The site on the addiction module toxin RelE, from Bacteria candidate phyla, poses a mixed chemical problem. Aromatic side chains that favor burial lie among charged and polar groups on helices and a strand, so a binder must cover the rings while leaving their neighbors with partners or access to water.

Target sequence: MKFIYTKGFQKSFEKLSPKQQSQVENTLKKFALDPLNIMLKNHALHGKLTGFRAIKAANDLRIVFREEQGYIFVVLINVGTHNQIY

The starting binder was a 126-residue nanobody: EVQLLESGGGLVQAGDSLRLSCAASGRTSRIKTMGWFRQAPGKEREFVAAIFLSDGITYYADSVKGRFTISRDNAKNTVYLQMNSLKPEDTAIYYCAASSLRVSDSYDEETGYAYWGQGTQVTVSS

The predicted pose of the binder on its target:
């Protein structure tokens, strides 16, 4: 699995606290090992976010992405709390 | 926004040394990884070296190990690439890159970096 760190994702990541940043990086490690790990709550998004998916990094912290070629490439779109994302 | 400015490129002879600098400006306090990539004429851009700014851990492409050294000056928001024993195959445009993530498993992929400089030319004549 290869991550593509979009500029938008990196800008949103920069706004997170140090604790939240660690939670996101740890979540991405778990995601790279098994993108379908049930603890990640990997699910499709709907509405204006149709075509994207999300995984859970912490209770109120989500990573928005698009997968390509069966998770060979993962484009990281955004990260933030429920209110920041939805 | 983060801006990266490379300097120190030039024309040298095989066996010479050269030191590249990359100065970061803007919102630099969030940058965790900086690296160097290079693109030779007619080739894809390739990884050269990376450094994690928090602990100074470094990584190198096999083709440059033992010859190149990446280092940092966090007070100046600058990284350096000391290039020793230069060879004609080191001829390329050298790009500085930065990421706000540690990217421990993607430090050698250009897709791990969102911020890029415009590049500095290094030419090594035989």

All structures and outcomes here were computed, and none was checked by experiment. Numbering runs sequentially along each chain and follows no antibody scheme.

## Step 1: L101S

In the binder's CDR3 loop, L101 rested against target Y5, F9, Q10 and F13. Variant L101S was predicted to be strongly affinity-lowering. No reliable binding pose emerged, probably because a small polar serine could not replace leucine against three aromatic rings.

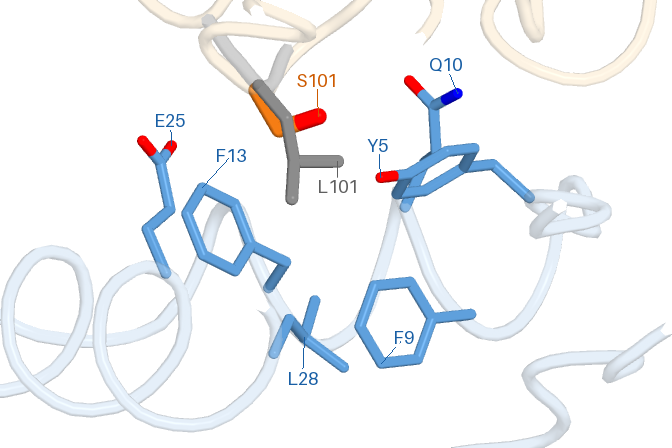
L101S overlaid on the earlier pose, with the old side chain gray, the new one orange and target residues, including Y5, F9 and F13, blue. Throughout, dashed lines are the polar contacts of just the one model drawn; a bond that most other predictions lack is treated as absent in the text.

## Step 2: K32V and A114Y

K32 in CDR1 formed a salt bridge with target E25, and A114 in CDR3 lay against target Q10. In the double variant, predicted recognition was poorer than in the starting design. Its pose was uncertain. Either the lost charge pair or the added bulk could have been responsible.

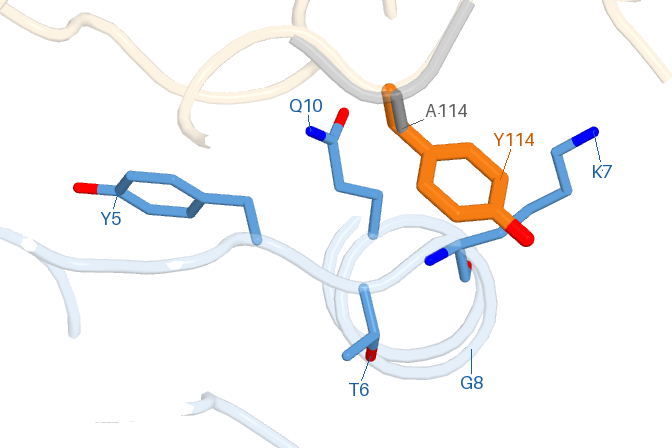
A114Y overlaid on the earlier pose, near target Y5, K7 and Q10.

## Step 3: S106N and Y115N

Within CDR3, S106 grazed target Y5, while Y115 hydrogen-bonded to target E14. With asparagine at both positions, the nanobody was modelled as a looser binder than the start. It could not be placed with confidence. Asparagine may have been too short to reach E14, though neither change was tested alone.

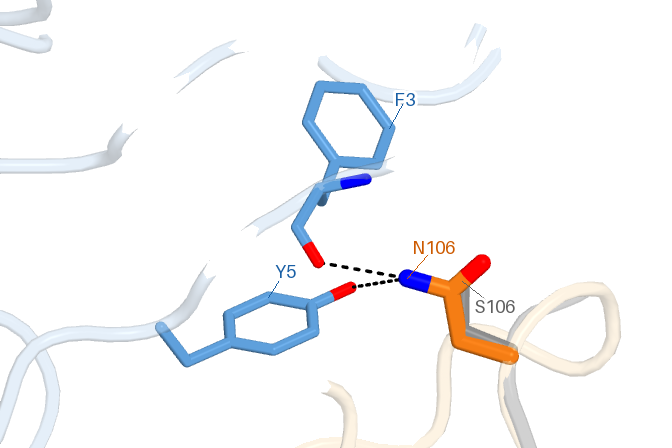
S106N beside target F3 and Y5.

## Step 4: S99D and S100K

S99 in CDR3 only brushed target Q10, whereas S100 hydrogen-bonded to it through both backbone and side chain and leaned on target E14. Computed binding strength for this variant was far lower than for the start. No dependable pose was found. Lysine plausibly disrupted the close polar fit at 100, but the aspartate may also have contributed.

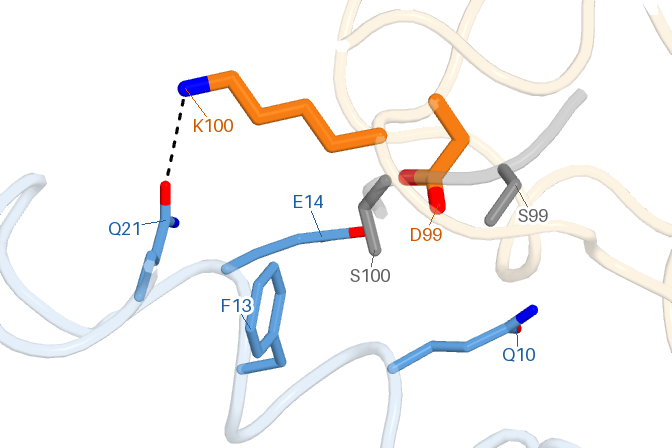
S99D and S100K with target Q10, F13, E14 and Q21.

## Step 5: L101G

This change removed the binder side chain that contacted target Y5, F9, Q10 and F13. The prediction classed L101G as strongly affinity-lowering, and the starting design remained the best so far. As with serine, the pose was unresolved, suggesting that this position needed hydrophobic bulk.

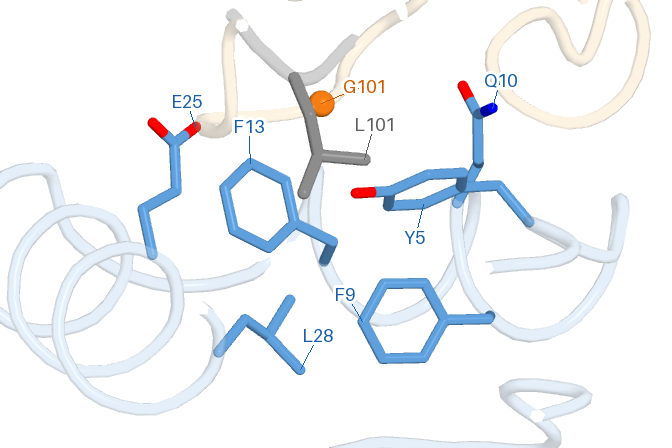
L101G overlaid on the earlier pose, among target Y5, F9, Q10 and F13.

## Step 6: D105N

D105 in CDR3 made only glancing contact with target F3 and Y5. In the D105N variant, predicted recognition was greatly improved, and the change was carried forward.

N105 itself just skimmed target M1, F3 and A32. Binder T111 exchanged its backbone-to-backbone bond with target Y5 for a side-chain bond to that backbone, settled against Y5 and gained a backbone hydrogen bond to target Q10. Binder L101 lost its contact with Q10, and binder E109 its salt bridge with target K2. Removing a charge near nonpolar groups may have let the loop reseat, though the direct contacts did not explain so large a gain.

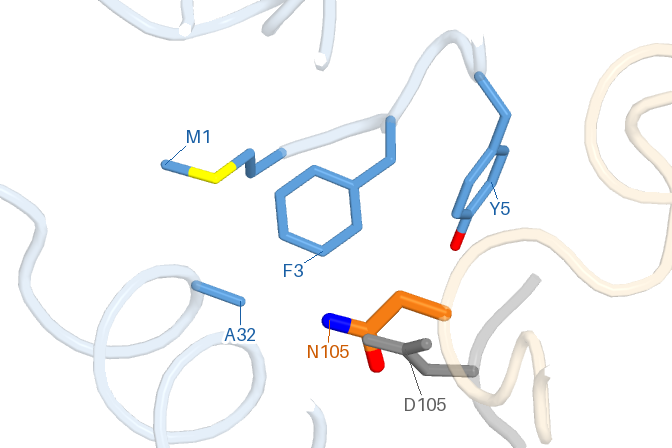
D105N with target M1, F3, Y5 and A32.

## Step 7: T111N

Binder T111 now lay against target Y5 and hydrogen-bonded to its backbone and to target Q10. T111N gave a looser predicted binder than the best design so far. Asparagine kept both bonds but contacted target I4 in place of packing against Y5, suggesting that threonine's branched, partly nonpolar shape mattered.

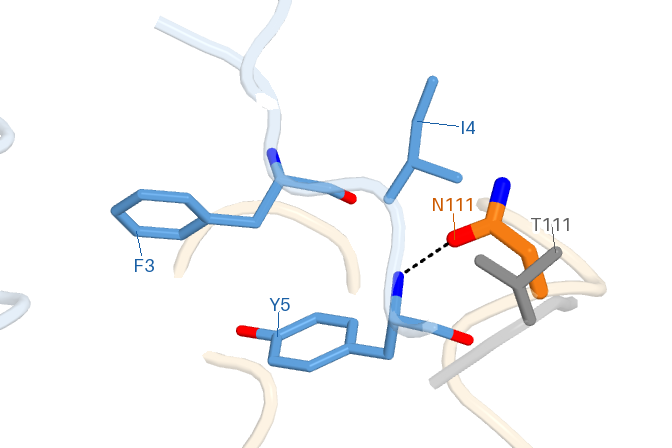
T111N beside target F3, I4 and Y5.

## Step 8: S106H

In the best design so far, binder S106 hydrogen-bonded to the backbone of target F3. Modelled binding strength for S106H was much lower. There was no trustworthy pose, and the imidazole ring may have been too large to fit so near the strand.

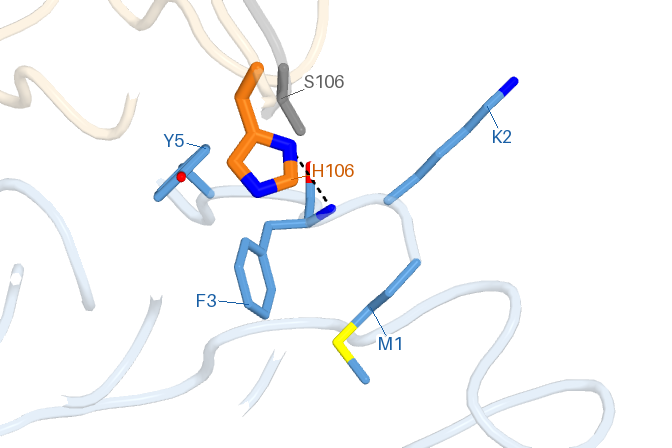
S106H with target M1, K2, F3 and Y5.

## Step 9: S106D and G112A

Binder S106 held that same bond to F3, while G112 in CDR3 scarcely reached target Y5 and Q10. The pair of changes was predicted to be affinity-enhancing, and both joined D105N in the best design so far.

D106 kept the backbone bond, nestled against target F3 and Y5, and added a hydrogen bond to Y5. A112 met Y5 too, and its backbone bonded to Q10. Binder L101 lost contact with target F9, and binder V103 eased away from Y5. Closer enclosure of Y5 by the new side chains probably helped, but the credit could not be divided.

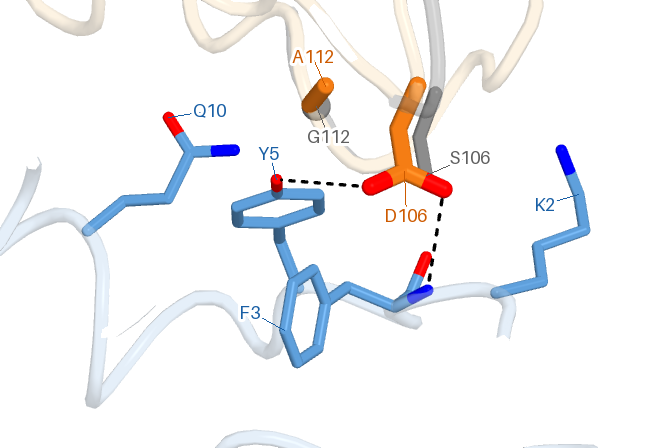
S106D and G112A with target K2, F3, Y5 and Q10.

## Step 10: T111N

In the updated loop, binder T111 touched both I4 and Y5 of the target and retained its two hydrogen bonds. With T111N, predicted recognition was poorer than in the best design so far. Once more the bonds survived while the packing against Y5 disappeared, a loss apparently not offset by new contacts from binder R30 and L101 to target E14 and F9, respectively.

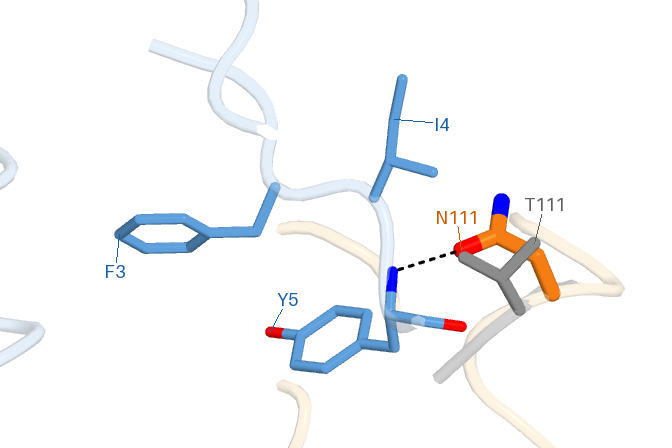
T111N with target F3, I4 and Y5.

## Step 11: N105G and Y115F

Binder N105 grazed target A32, and binder Y115 both lay against target E14 and hydrogen-bonded to it. The two changes gave a looser modelled binder than the best design so far.

G105 had no steady contact, and F115 stayed against E14 without the bond. Elsewhere, binder R30 and L101 gained contacts, while binder K32 lost a hydrogen bond to target Q21 and binder S100 its packing against E14. The missing hydroxyl was a plausible cause, as was extra flexibility from glycine.

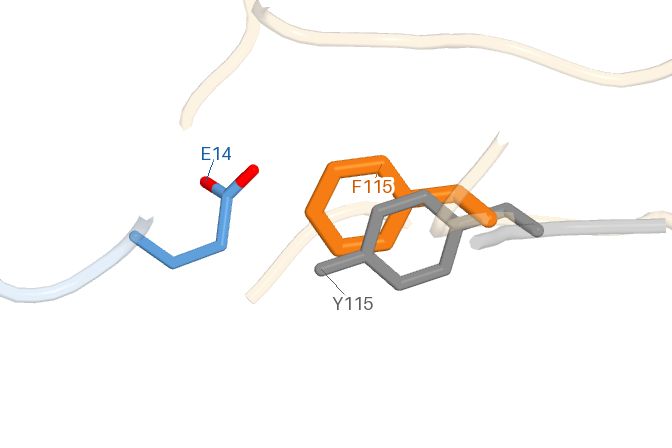
Y115F beside target E14.

## Step 12: A114L

Binder A114 sat at the fringe of target Q10 and E14. Predicted binding strength for A114L was far below that of the best design so far. Leucine reached target Y5 and Q10, but the pose shifted and binder D106 lost its bond to the target F3 backbone. The larger side chain seemed to fit only by displacing the binder.

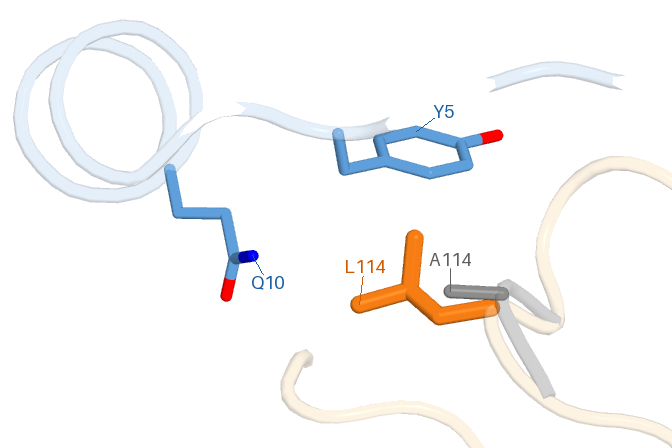
A114L near target Y5 and Q10, with the old binder overlaid on the new pose.

## Step 13: A114H

The same alanine, in light contact with target Q10 and E14, became histidine. This variant was computed to be strongly affinity-lowering. H114 pressed against Q10, which did not itself explain the drop, although the result agreed with limited room at this position.

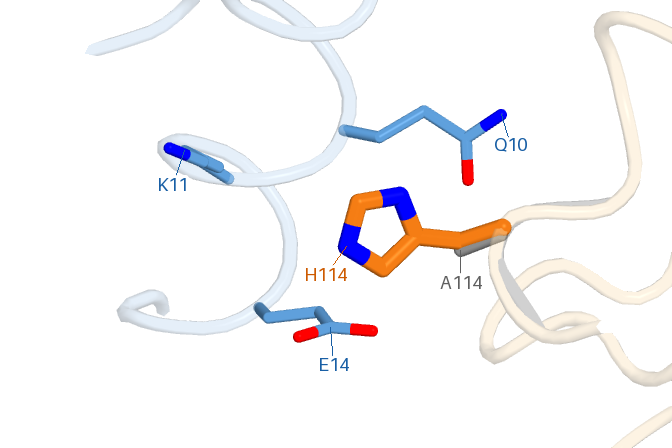
A114H with target Q10, K11 and E14.

## Step 14: S104T and E109R

In CDR3, S104 brushed target K29, while E109 lay against target K2 and by now had regained its salt bridge there. In the double variant, predicted recognition was far poorer than in the best design so far. T104 made no lasting contact, R109 placed a positive charge beside K2, and binder T111 lost its packing against target Y5. Charge repulsion was the likeliest cause, though it was not isolated.

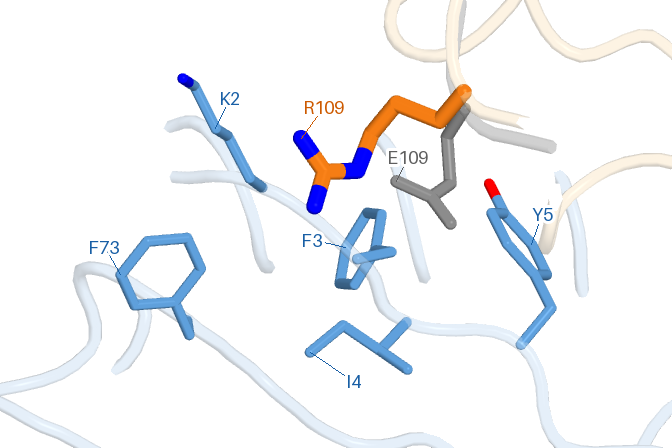
E109R with target K2, F3, I4, Y5 and F73.

## Step 15: A112W and Y115R

Binder A112 touched target Y5 and bonded through its backbone to target Q10, while binder Y115 engaged target E14. Together the changes gave a much looser predicted binder than the best design so far. No convincing pose remained. Arginine could in principle have paired with E14, but tryptophan may have overfilled the space by Y5, and losing the binder's tyrosine may have added to the cost.

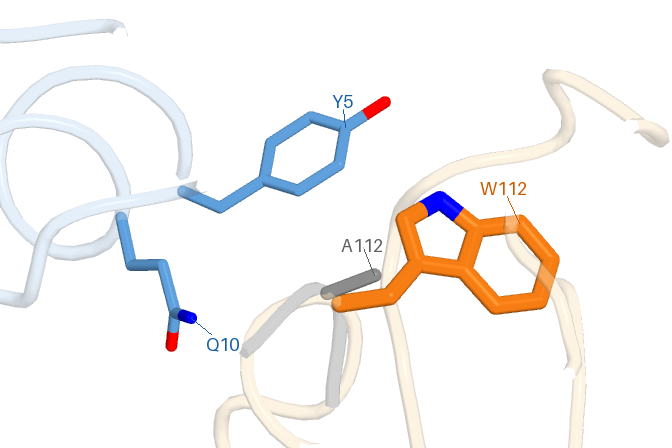
A112W beside target Y5 and Q10.

## Step 16: R102L

R102 in CDR3 hydrogen-bonded to target E25 through its backbone. Computed binding strength for R102L was lower than for the best design so far. That bond persisted, binder R30 gained one to the target L16 backbone, and binder D106 lost its bond to target F3. These contacts offered no clear explanation, but arginine may have supplied longer-range attraction to E25.

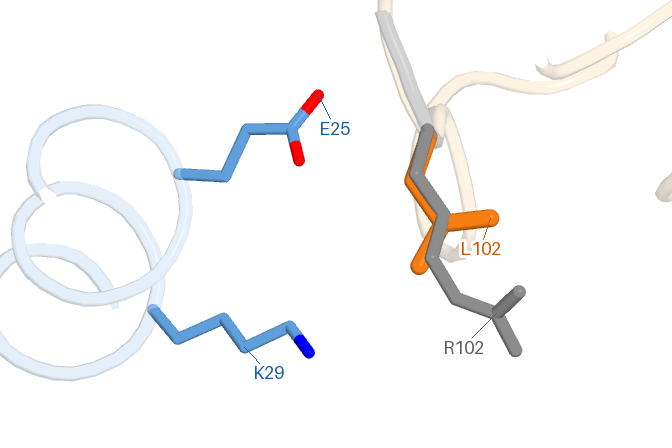
R102L with target E25 and K29.

## Step 17: Y113R

Y113 in CDR3 had only marginal contact with target Q10. Variant Y113R was predicted to be strongly affinity-lowering. Its placement was uncertain. So faint a contact could hardly account for the loss, and the ring may instead have supported the loop's shape.

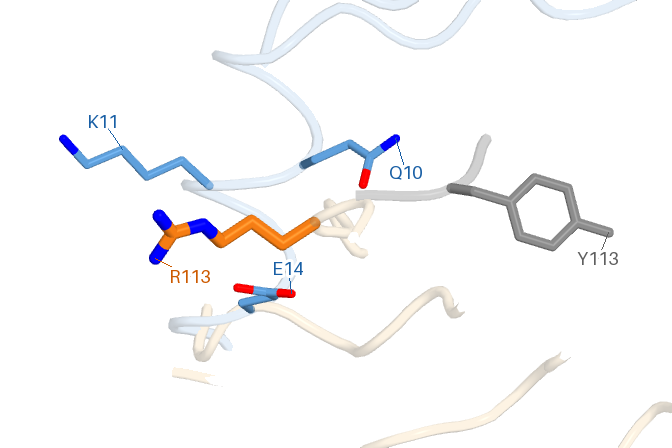
Y113R overlaid on the earlier pose, near target Q10, K11 and E14.

## Step 18: V103L

V103 in CDR3 lightly touched target Y5. In the V103L variant, predicted recognition was improved over the best design so far, and the change was kept. Leucine still only grazed Y5, and binder D106 lost its bond to the target F3 backbone, so the contacts left the gain unexplained.

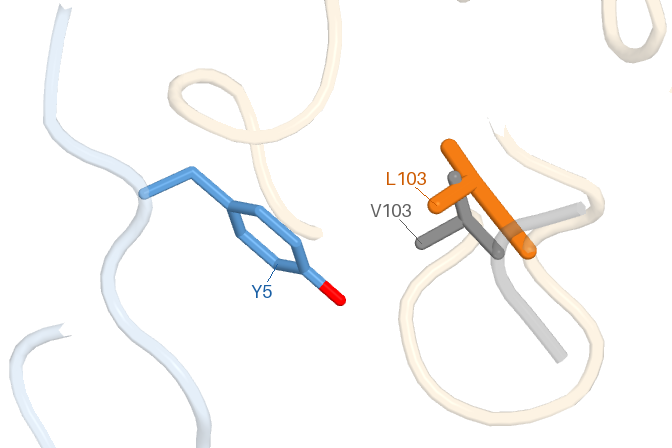
V103L beside target Y5.

## The final design

The best design overall carried V103L, D105N, S106D and G112A, all in CDR3. It had a confidently modelled interface and was predicted to bind far better than the start.

Final sequence: EVQLLESGGGLVQAGDSLRLSCAASGRTSRIKTMGWFRQAPGKEREFVAAIFLSDGITYYADSVKGRFTISRDNAKNTVYLQMNSLKPEDTAIYYCAASSLRLSNDYDEETAYAYWGQGTQVTVSS

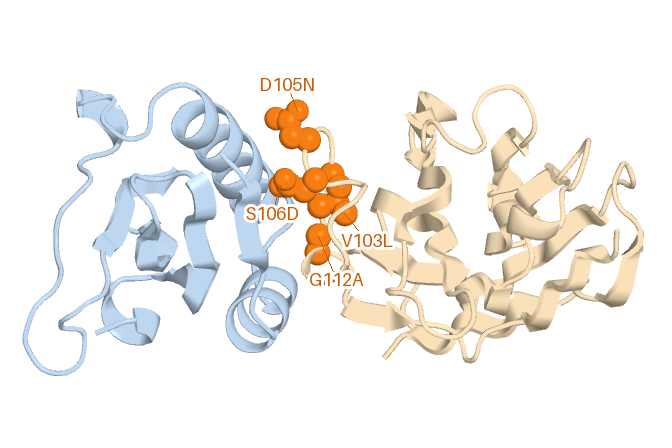
The whole final complex, with the target pale blue, the binder pale orange and the side chains that differ from the start as orange spheres.

## What this target wants

The predictions favored a CDR3 fitted closely around target Y5 and Q10. Binder L101 supplied hydrophobic bulk against target Y5 and F13, and neither serine nor glycine could replace it. Binder T111 and A112 combined packing against Y5 with backbone bonds to Q10. Threonine outperformed asparagine at 111 in two backgrounds, suggesting that the hydrogen bonds alone were not enough.

Near the target's strand, neutral asparagine was strongly preferred to aspartate at binder position 105. Aspartate suited 106, where it hydrogen-bonded to Y5, although it was tested only together with A112. Its bond to the F3 backbone was dispensable. Leucine was preferred to valine at binder position 103, for no evident reason.

Around this core, the favored design matched the target's charged residues with polar partners: binder K32 with target E25, binder Y115 with target E14, and an acidic binder residue with target K2, initially E109 and finally D108. Binder S100 fitted against target F13 and E14. Replacements at 32, 100, 109 and 115 came only in pairs, so the case for keeping those residues was less direct than for binder R102 and Y113.

The predictions argued against shrinking binder L101, putting histidine at 106 or enlarging A114, and, less certainly, against a bulky residue at 112 or a positive charge facing target K2.